Scientist: What is the target, and where does the binder sit?

Colleague: It is a nonstructural protein from Microviridae sp., possibly just one domain. An 86-residue helical minibinder is modelled against a target helix, a nearby strand and the C-terminal tail. All binding effects here, like the structures, come from prediction rather than experiment.

Scientist: The target sequence is: MTTRLVLCLYDKKAESYHDPFCVPALGVAFRNLADEVNRRGDGNVLFSHAGDFDLVQLGTFDPESGYLEADQPRIICSLGDLRVRDDPLPASVVSSESGKG

The starting binder is: GVTEEEFERGVDARELYRYLRIQIRMFRAENPNASEADLEALADRLWSDYAEPFFEGFPPEERAEFKEIFRRRFLAVVRELEAEEQ

Folding the sequences together gives this model.
Amino acid sequence: MTTRLVLCLYDKKAESYHDPFCVPALGVAFRNLADEVNRRGDGNVLFSHAGDFDLVQLGTFDPESGYLEADQPRIICSLGDLRVRDDPLPASVVSSESGKG
Amino acid sequence: GVTEEEFERGVDARELYRYLRIQIRMFRAENPNASEADLEALADRLWSDYAEPFFEGFPPEERAEFKEIFRRRFLAVVRELEAEEQ
């Protein structure tokens, strides 16, 4: 049984936490938030104001027992750190030899 | 044996690259004197936090091979960041 992570966004300008949400792994949260931060759109505050938000871990949730354990809030990253340009991946991360055509 | 193509079906290369850069930079800022052992421990924790759940359906031997691919990606980013600091 996999314990869930309880996460939320902290809005540094409003000085308040958004509603928490659960994920099975940080990779899920990172993927979803990175997509939002980099998705151009009117009214998408995470695209236009990513640096105002921190991703924070609040605790854990055990879906088998229903037990929720709260911890002291811990910053995982700034959402501003998730902003990227539309640049190709560096060769050092991706195997680039896929053909000679 | 497992392949990098199989790894990338579970973990997108571009998404992983962004995650690793963020986590390694933040860790080094918080731990400016981090040793190689500290970085290896970080790699293990990042594997468990980010990637491992995507491979839970595989036999233990294959999960270990996927972890090795992850570790190689982690080290490549460490080396990239060190080169940028020159």

What does the binder mutation p.Ile22Pro do?

Colleague: Ile22, in helix 2, rests against target Phe30 and Asp81. The mutant scores below the starting design, with no reliable placement on the target. Proline probably disrupts the helix.

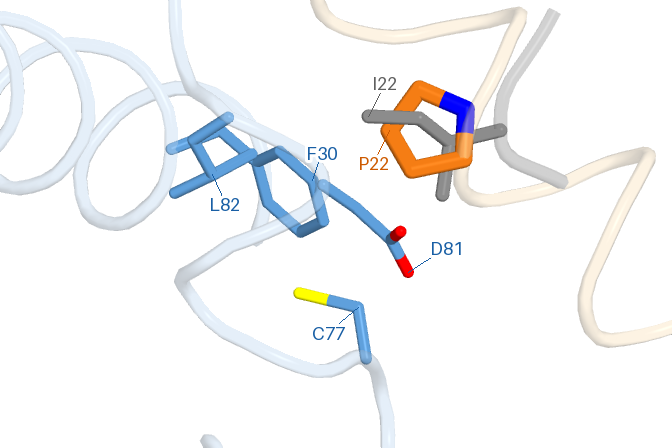
Mutation p.Ile22Pro, with the old side chain gray, the new one orange, and target Phe30, Cys77, Asp81 and Leu82 blue. Only one of the repeated predictions is pictured each time, with dashes for its possible hydrogen bonds; a bond that most other predictions lack is treated as absent in the text.

Scientist: And p.Asp49Phe?

Colleague: Asp49, in helix 3, touches target Leu26, and their backbones share a hydrogen bond. The mutation is expected to hurt. No dependable pose emerges, perhaps because the ring crowds that close approach.

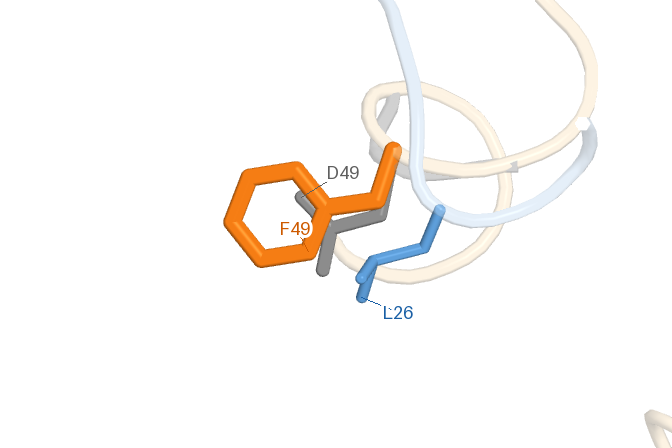
Mutation p.Asp49Phe, overlaid on the earlier pose, beside target Leu26.

Scientist: What about p.Tyr50Arg next door?

Colleague: Tyr50 lies across target Leu26, Gly27 and Phe30. This is a predicted loss, leaving the docking uncertain. Charged arginine presumably suits this nonpolar patch less than an aromatic ring does.

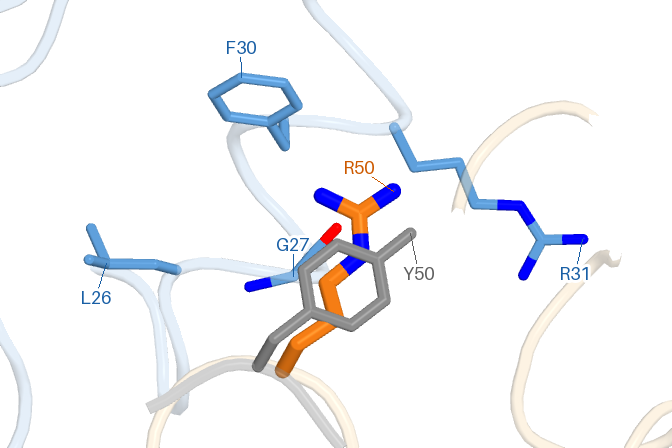
Mutation p.Tyr50Arg, overlaid on the earlier pose, near target Leu26, Gly27 and Phe30.

Scientist: Suppose p.Tyr50Arg comes with p.Tyr17Leu and p.Met26Phe in helix 2?

Colleague: Tyr17 contacts target Leu89, Pro90 and Val93, while Met26 grazes target Ile76 and Cys77. The mutant scores below the incumbent, still the starting design, and has no convincing pose. Arg50 could account for that alone, so its companions cannot be judged.

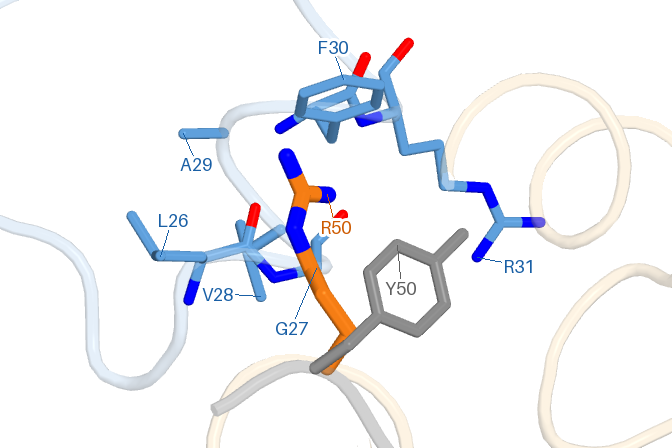
The triple mutant's p.Tyr50Arg, overlaid on the earlier pose, near target Leu26 through Arg31.

Scientist: How does p.Glu80Leu fare?

Colleague: Glu80, in helix 4, only brushes target Pro90. The modelled interface improves, and this mutant becomes the incumbent. Leu80 settles against that proline, whose nonpolar ring likely prefers a hydrophobic partner. Binder Arg14 and Arg73 also gain hydrogen bonds to the target backbone, at Asp87 and Val93 respectively.

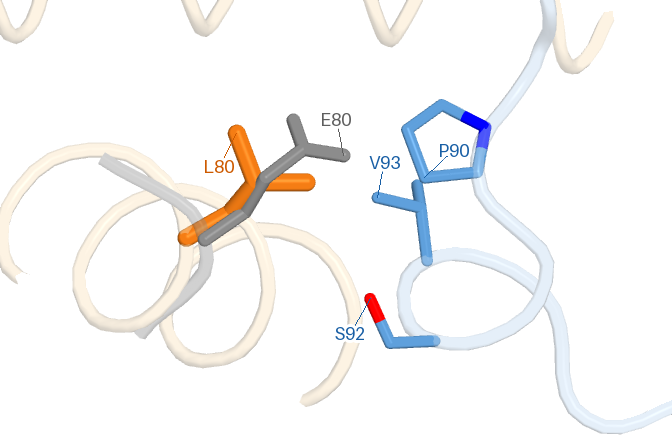
Mutation p.Glu80Leu with target Pro90, Ser92 and Val93.

Scientist: What about p.Glu4Gln with p.Phe54Asn?

Colleague: Glu4, in helix 1, skims target Ser95, and Phe54, in helix 3, covers target Gly27 and Val28. The pair is predicted to be neutral and is not kept. Gln4 remains peripheral, Asn54 makes no lasting contact, and binder Glu56 and Arg73 lose hydrogen bonds. The contacts don't explain why this costs so little.

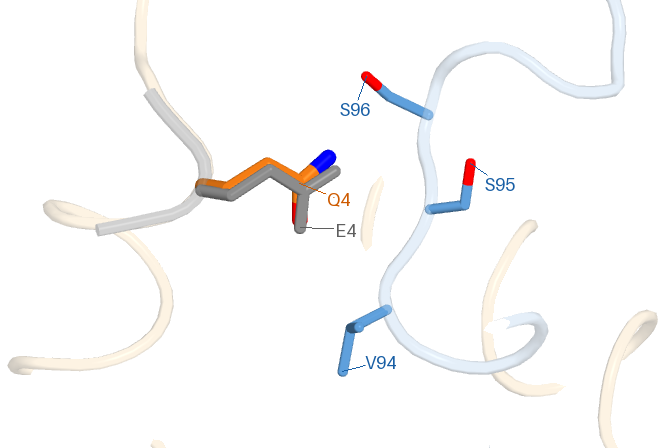
Mutation p.Glu4Gln with target Val94, Ser95 and Ser96.

Scientist: And p.Ile22Asp?

Colleague: In the incumbent, Ile22 meets target Phe30, Cys77 and Asp81. The predicted loss is large, with no trustworthy pose. Aspartate probably removes hydrophobic packing while placing a negative charge beside target Asp81.

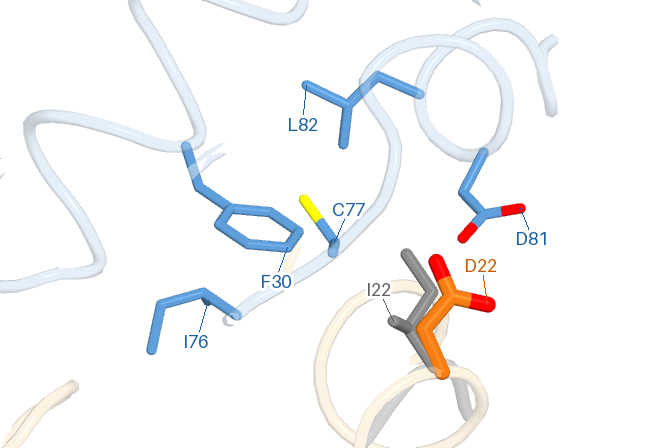
Mutation p.Ile22Asp, overlaid on the earlier pose, near target Phe30, Cys77 and Asp81.

Scientist: What does p.Glu4Ile do?

Colleague: Glu4 hardly reaches target Ser95. The mutant scores about level with the incumbent, which stays. Ile4 has no consistent target contact, and binder Glu56 loses its hydrogen bond to target Thr2, so neither contact seems essential.

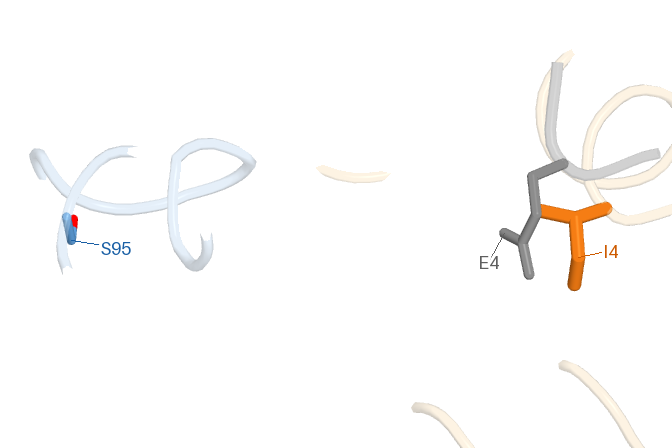
Mutation p.Glu4Ile with target Ser95.

Scientist: And p.Glu4Arg?

Colleague: It replaces the same light touch on target Ser95 and is predicted to be deleterious. The binder's placement becomes uncertain. Since glutamine and isoleucine are tolerated, the positive charge may be responsible, though the contacts don't show how.

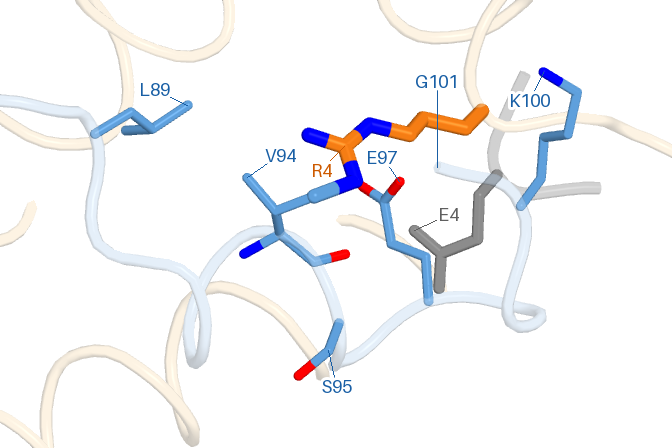
Mutation p.Glu4Arg with target residues including Ser95, Glu97 and Lys100.

Scientist: What happens with p.Arg73Leu?

Colleague: Arg73, in helix 4, lies along target Val93 and Val94 and hydrogen-bonds to the former's backbone. The modelled interface deteriorates. Leu73 keeps no stable contact, and binder Arg14, Tyr17 and Val77 also lose contacts with the tail. Arginine's reach and hydrogen bonding likely help hold that tail in place.

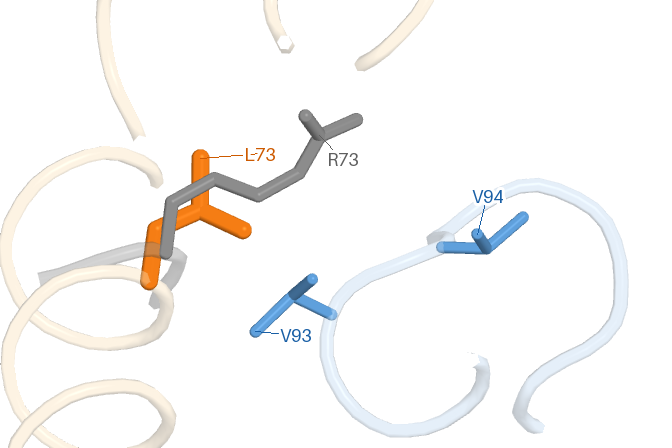
Mutation p.Arg73Leu with target Val93 and Val94.

Scientist: How about p.Asp49His plus p.Ala76Gly?

Colleague: Asp49 pairs with target Leu26, and Ala76, in helix 4, touches target Val93. The mutant scores far below the incumbent and cannot be placed with confidence. Histidine may crowd the backbone pairing and glycine may loosen the helix, but their effects cannot be separated.

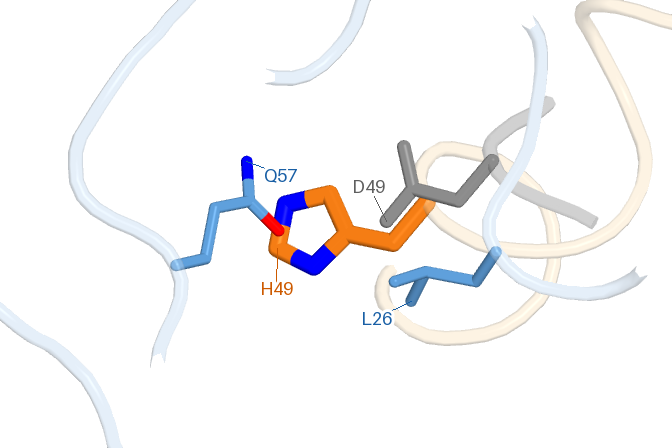
Mutation p.Asp49His with target Leu26 and Gln57.

Scientist: And p.Phe54Tyr?

Colleague: Phe54 sits on target Gly27 and Val28. The prediction is essentially unchanged, so the incumbent stays. Tyr54 merely grazes that patch, and binder Ile22 and Tyr50 lose their packing against target Phe30. As with asparagine, snug aromatic packing at position 54 appears dispensable.

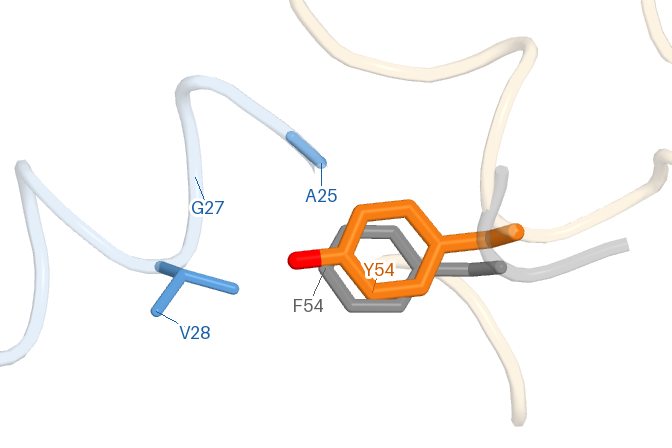
Mutation p.Phe54Tyr with target Ala25, Gly27 and Val28.

Scientist: What about p.Glu15Leu?

Colleague: Glu15, in helix 2, forms a salt bridge with target Arg31. The mutation brings a large predicted gain and is carried forward. Leu15 nestles among target Phe30, Arg31 and Ala34, and binder Tyr50 gains a backbone hydrogen bond with target Gly27. Covering this helix face is probably worth more than the salt bridge, whose charges must compete with water.

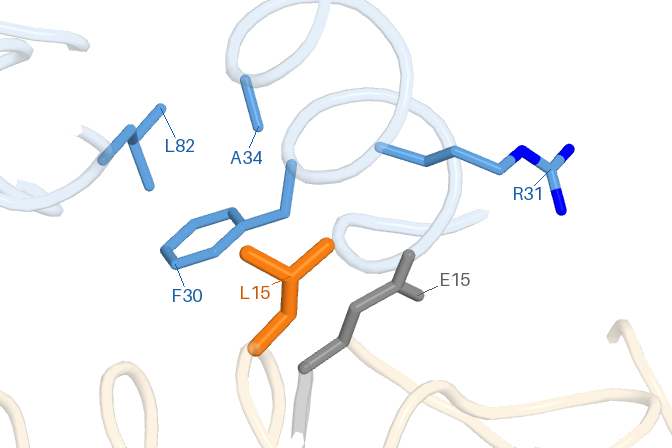
Mutation p.Glu15Leu with target Phe30, Arg31, Ala34 and Leu82.

Scientist: And p.Arg18Ile with p.Met26Lys, along the same helix?

Colleague: Arg18 hydrogen-bonds to the backbone of target Arg83, while Met26 brushes target Ile75 and Ile76. Together the mutations are expected to help, and both are kept. Ile18 rests on target Asp81, Lys26 bonds to the backbone of target Ile75, and binder Glu4 and Glu8 gain hydrogen bonds to the tail. Either new packing or new hydrogen bonding could be responsible.

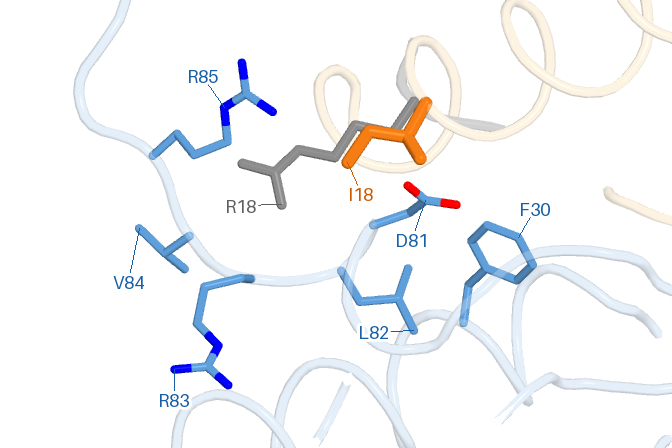
Mutation p.Arg18Ile with target Phe30 and Asp81 through Arg85.

Scientist: What of p.Gly1Ser, p.Pro53Gly and p.Phe54Glu together?

Colleague: Gly1 has no regular target contact. In helix 3, Pro53 meets target Pro24 and Ala25, and Phe54 meets target Gly27 and Val28. The mutant scores above the incumbent and replaces it. Ser1 stays free and Gly53 makes little contact, but Glu54 bonds to the backbone of target Val28 and forms a salt bridge with target Arg31. Binder Glu56 gains another with target Arg4. Charge pairing plausibly contributes, although no mutation is isolated.

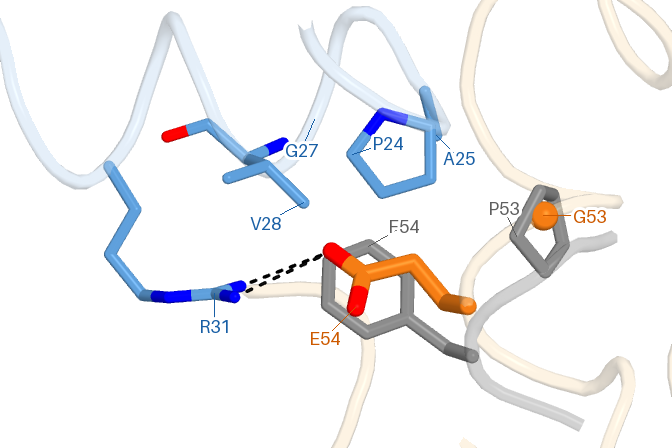
Mutations p.Phe54Glu and p.Pro53Gly with target Pro24, Ala25, Val28 and Arg31.

Scientist: And p.Glu5Asp, p.Ile22Trp and p.Glu54Asp?

Colleague: Glu5, in helix 1, abuts the like-charged target Glu97, Ile22 touches target Asp81, and Glu54 holds target Val28 and Arg31. The modelled interface deteriorates sharply. Trp22 gains contacts along target Ile75 to Cys77, but binder Lys26 loses its hydrogen bond there. Asp54 loses the glutamate's bonds, and Asp5 only skims target Ser95. Tryptophan may be too bulky, or Asp54 too short.

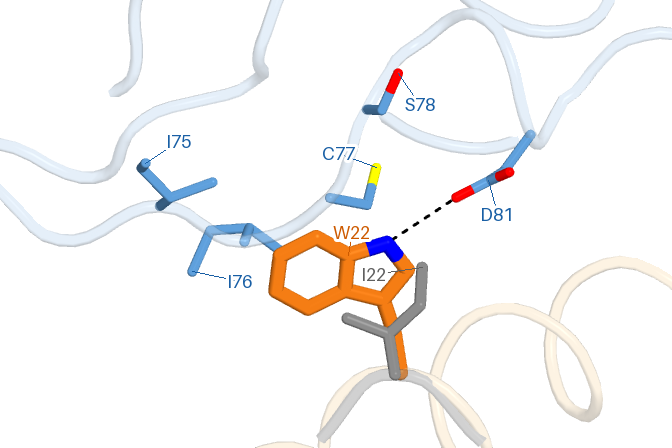
Mutation p.Ile22Trp with target Ile75, Ile76, Cys77 and Asp81.

Scientist: What does p.Gly10Tyr do?

Colleague: Gly10, in helix 1, hydrogen-bonds through its backbone to target Arg31. The mutation is predicted to be neutral and is not adopted. Tyr10 keeps the bond, presumably because it needs no side chain, though binder Glu54 loses its bond to target Val28.

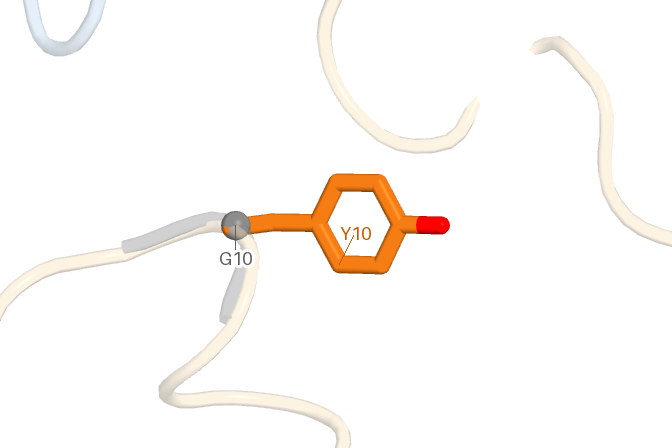
Mutation p.Gly10Tyr, with no target residue near enough to draw.

Scientist: And p.Leu15Glu?

Colleague: Leu15 contacts target Phe30, Arg31 and Ala34. The reversion is a predicted loss. Glu15 still touches the first two but misses the alanine and does not recover its salt bridge, while binder Lys26, Glu54 and Glu56 lose polar contacts. This again suggests that the position favors a hydrophobic side chain.

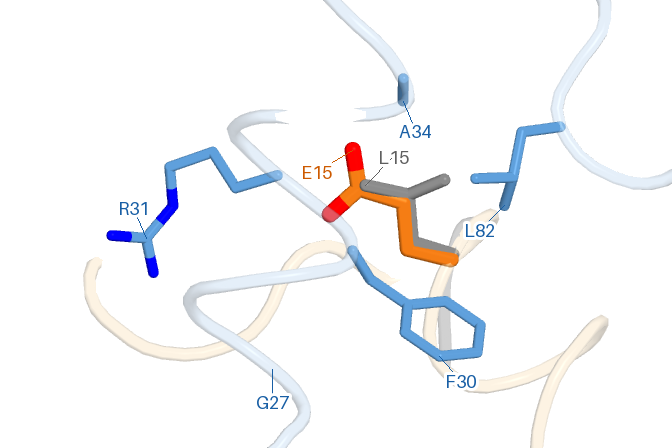
Mutation p.Leu15Glu with target Phe30, Arg31 and Ala34.

Scientist: Which design is best overall?

Colleague: The one carrying p.Gly1Ser, p.Glu15Leu, p.Arg18Ile, p.Met26Lys, p.Pro53Gly, p.Phe54Glu and p.Glu80Leu. It scores far above the start, with a confidently predicted interface.

Its sequence is: SVTEEEFERGVDARLLYIYLRIQIRKFRAENPNASEADLEALADRLWSDYAEGEFEGFPPEERAEFKEIFRRRFLAVVRLLEAEEQ

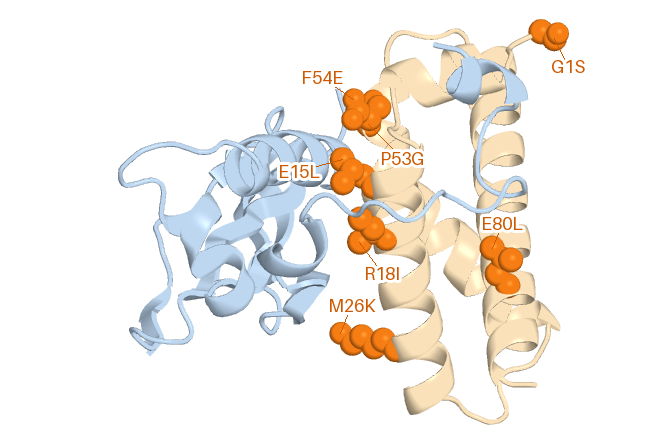
The final complex, with the target pale blue, the binder pale orange and side chains that differ from the start as orange spheres.

Scientist: So what does this target want from a binder?

Colleague: The predictions favor nonpolar packing around the target helix, with binder Leu15 on target Phe30 and Ala34, and binder Tyr50 over target Leu26 and Gly27. They also favor keeping binder Ile22 and Asp49. Along the tail, they prefer Leu80 against target Pro90 and Arg73 bonded to the backbone of target Val93. Binder Ile18, Lys26 and Glu54 add packing, hydrogen bonding and charge pairing, though their support comes only from combined mutations.

In the binder, the predictions disfavor proline or aspartate at 22, glutamate at 15, arginine at 4 or 50, phenylalanine at 49 and leucine at 73. Tryptophan at 22 and histidine at 49 are suspect too. Positions 4, 10 and 54 tolerate some variety, but at position 15 the predictions favor hydrophobic coverage even at the price of a salt bridge.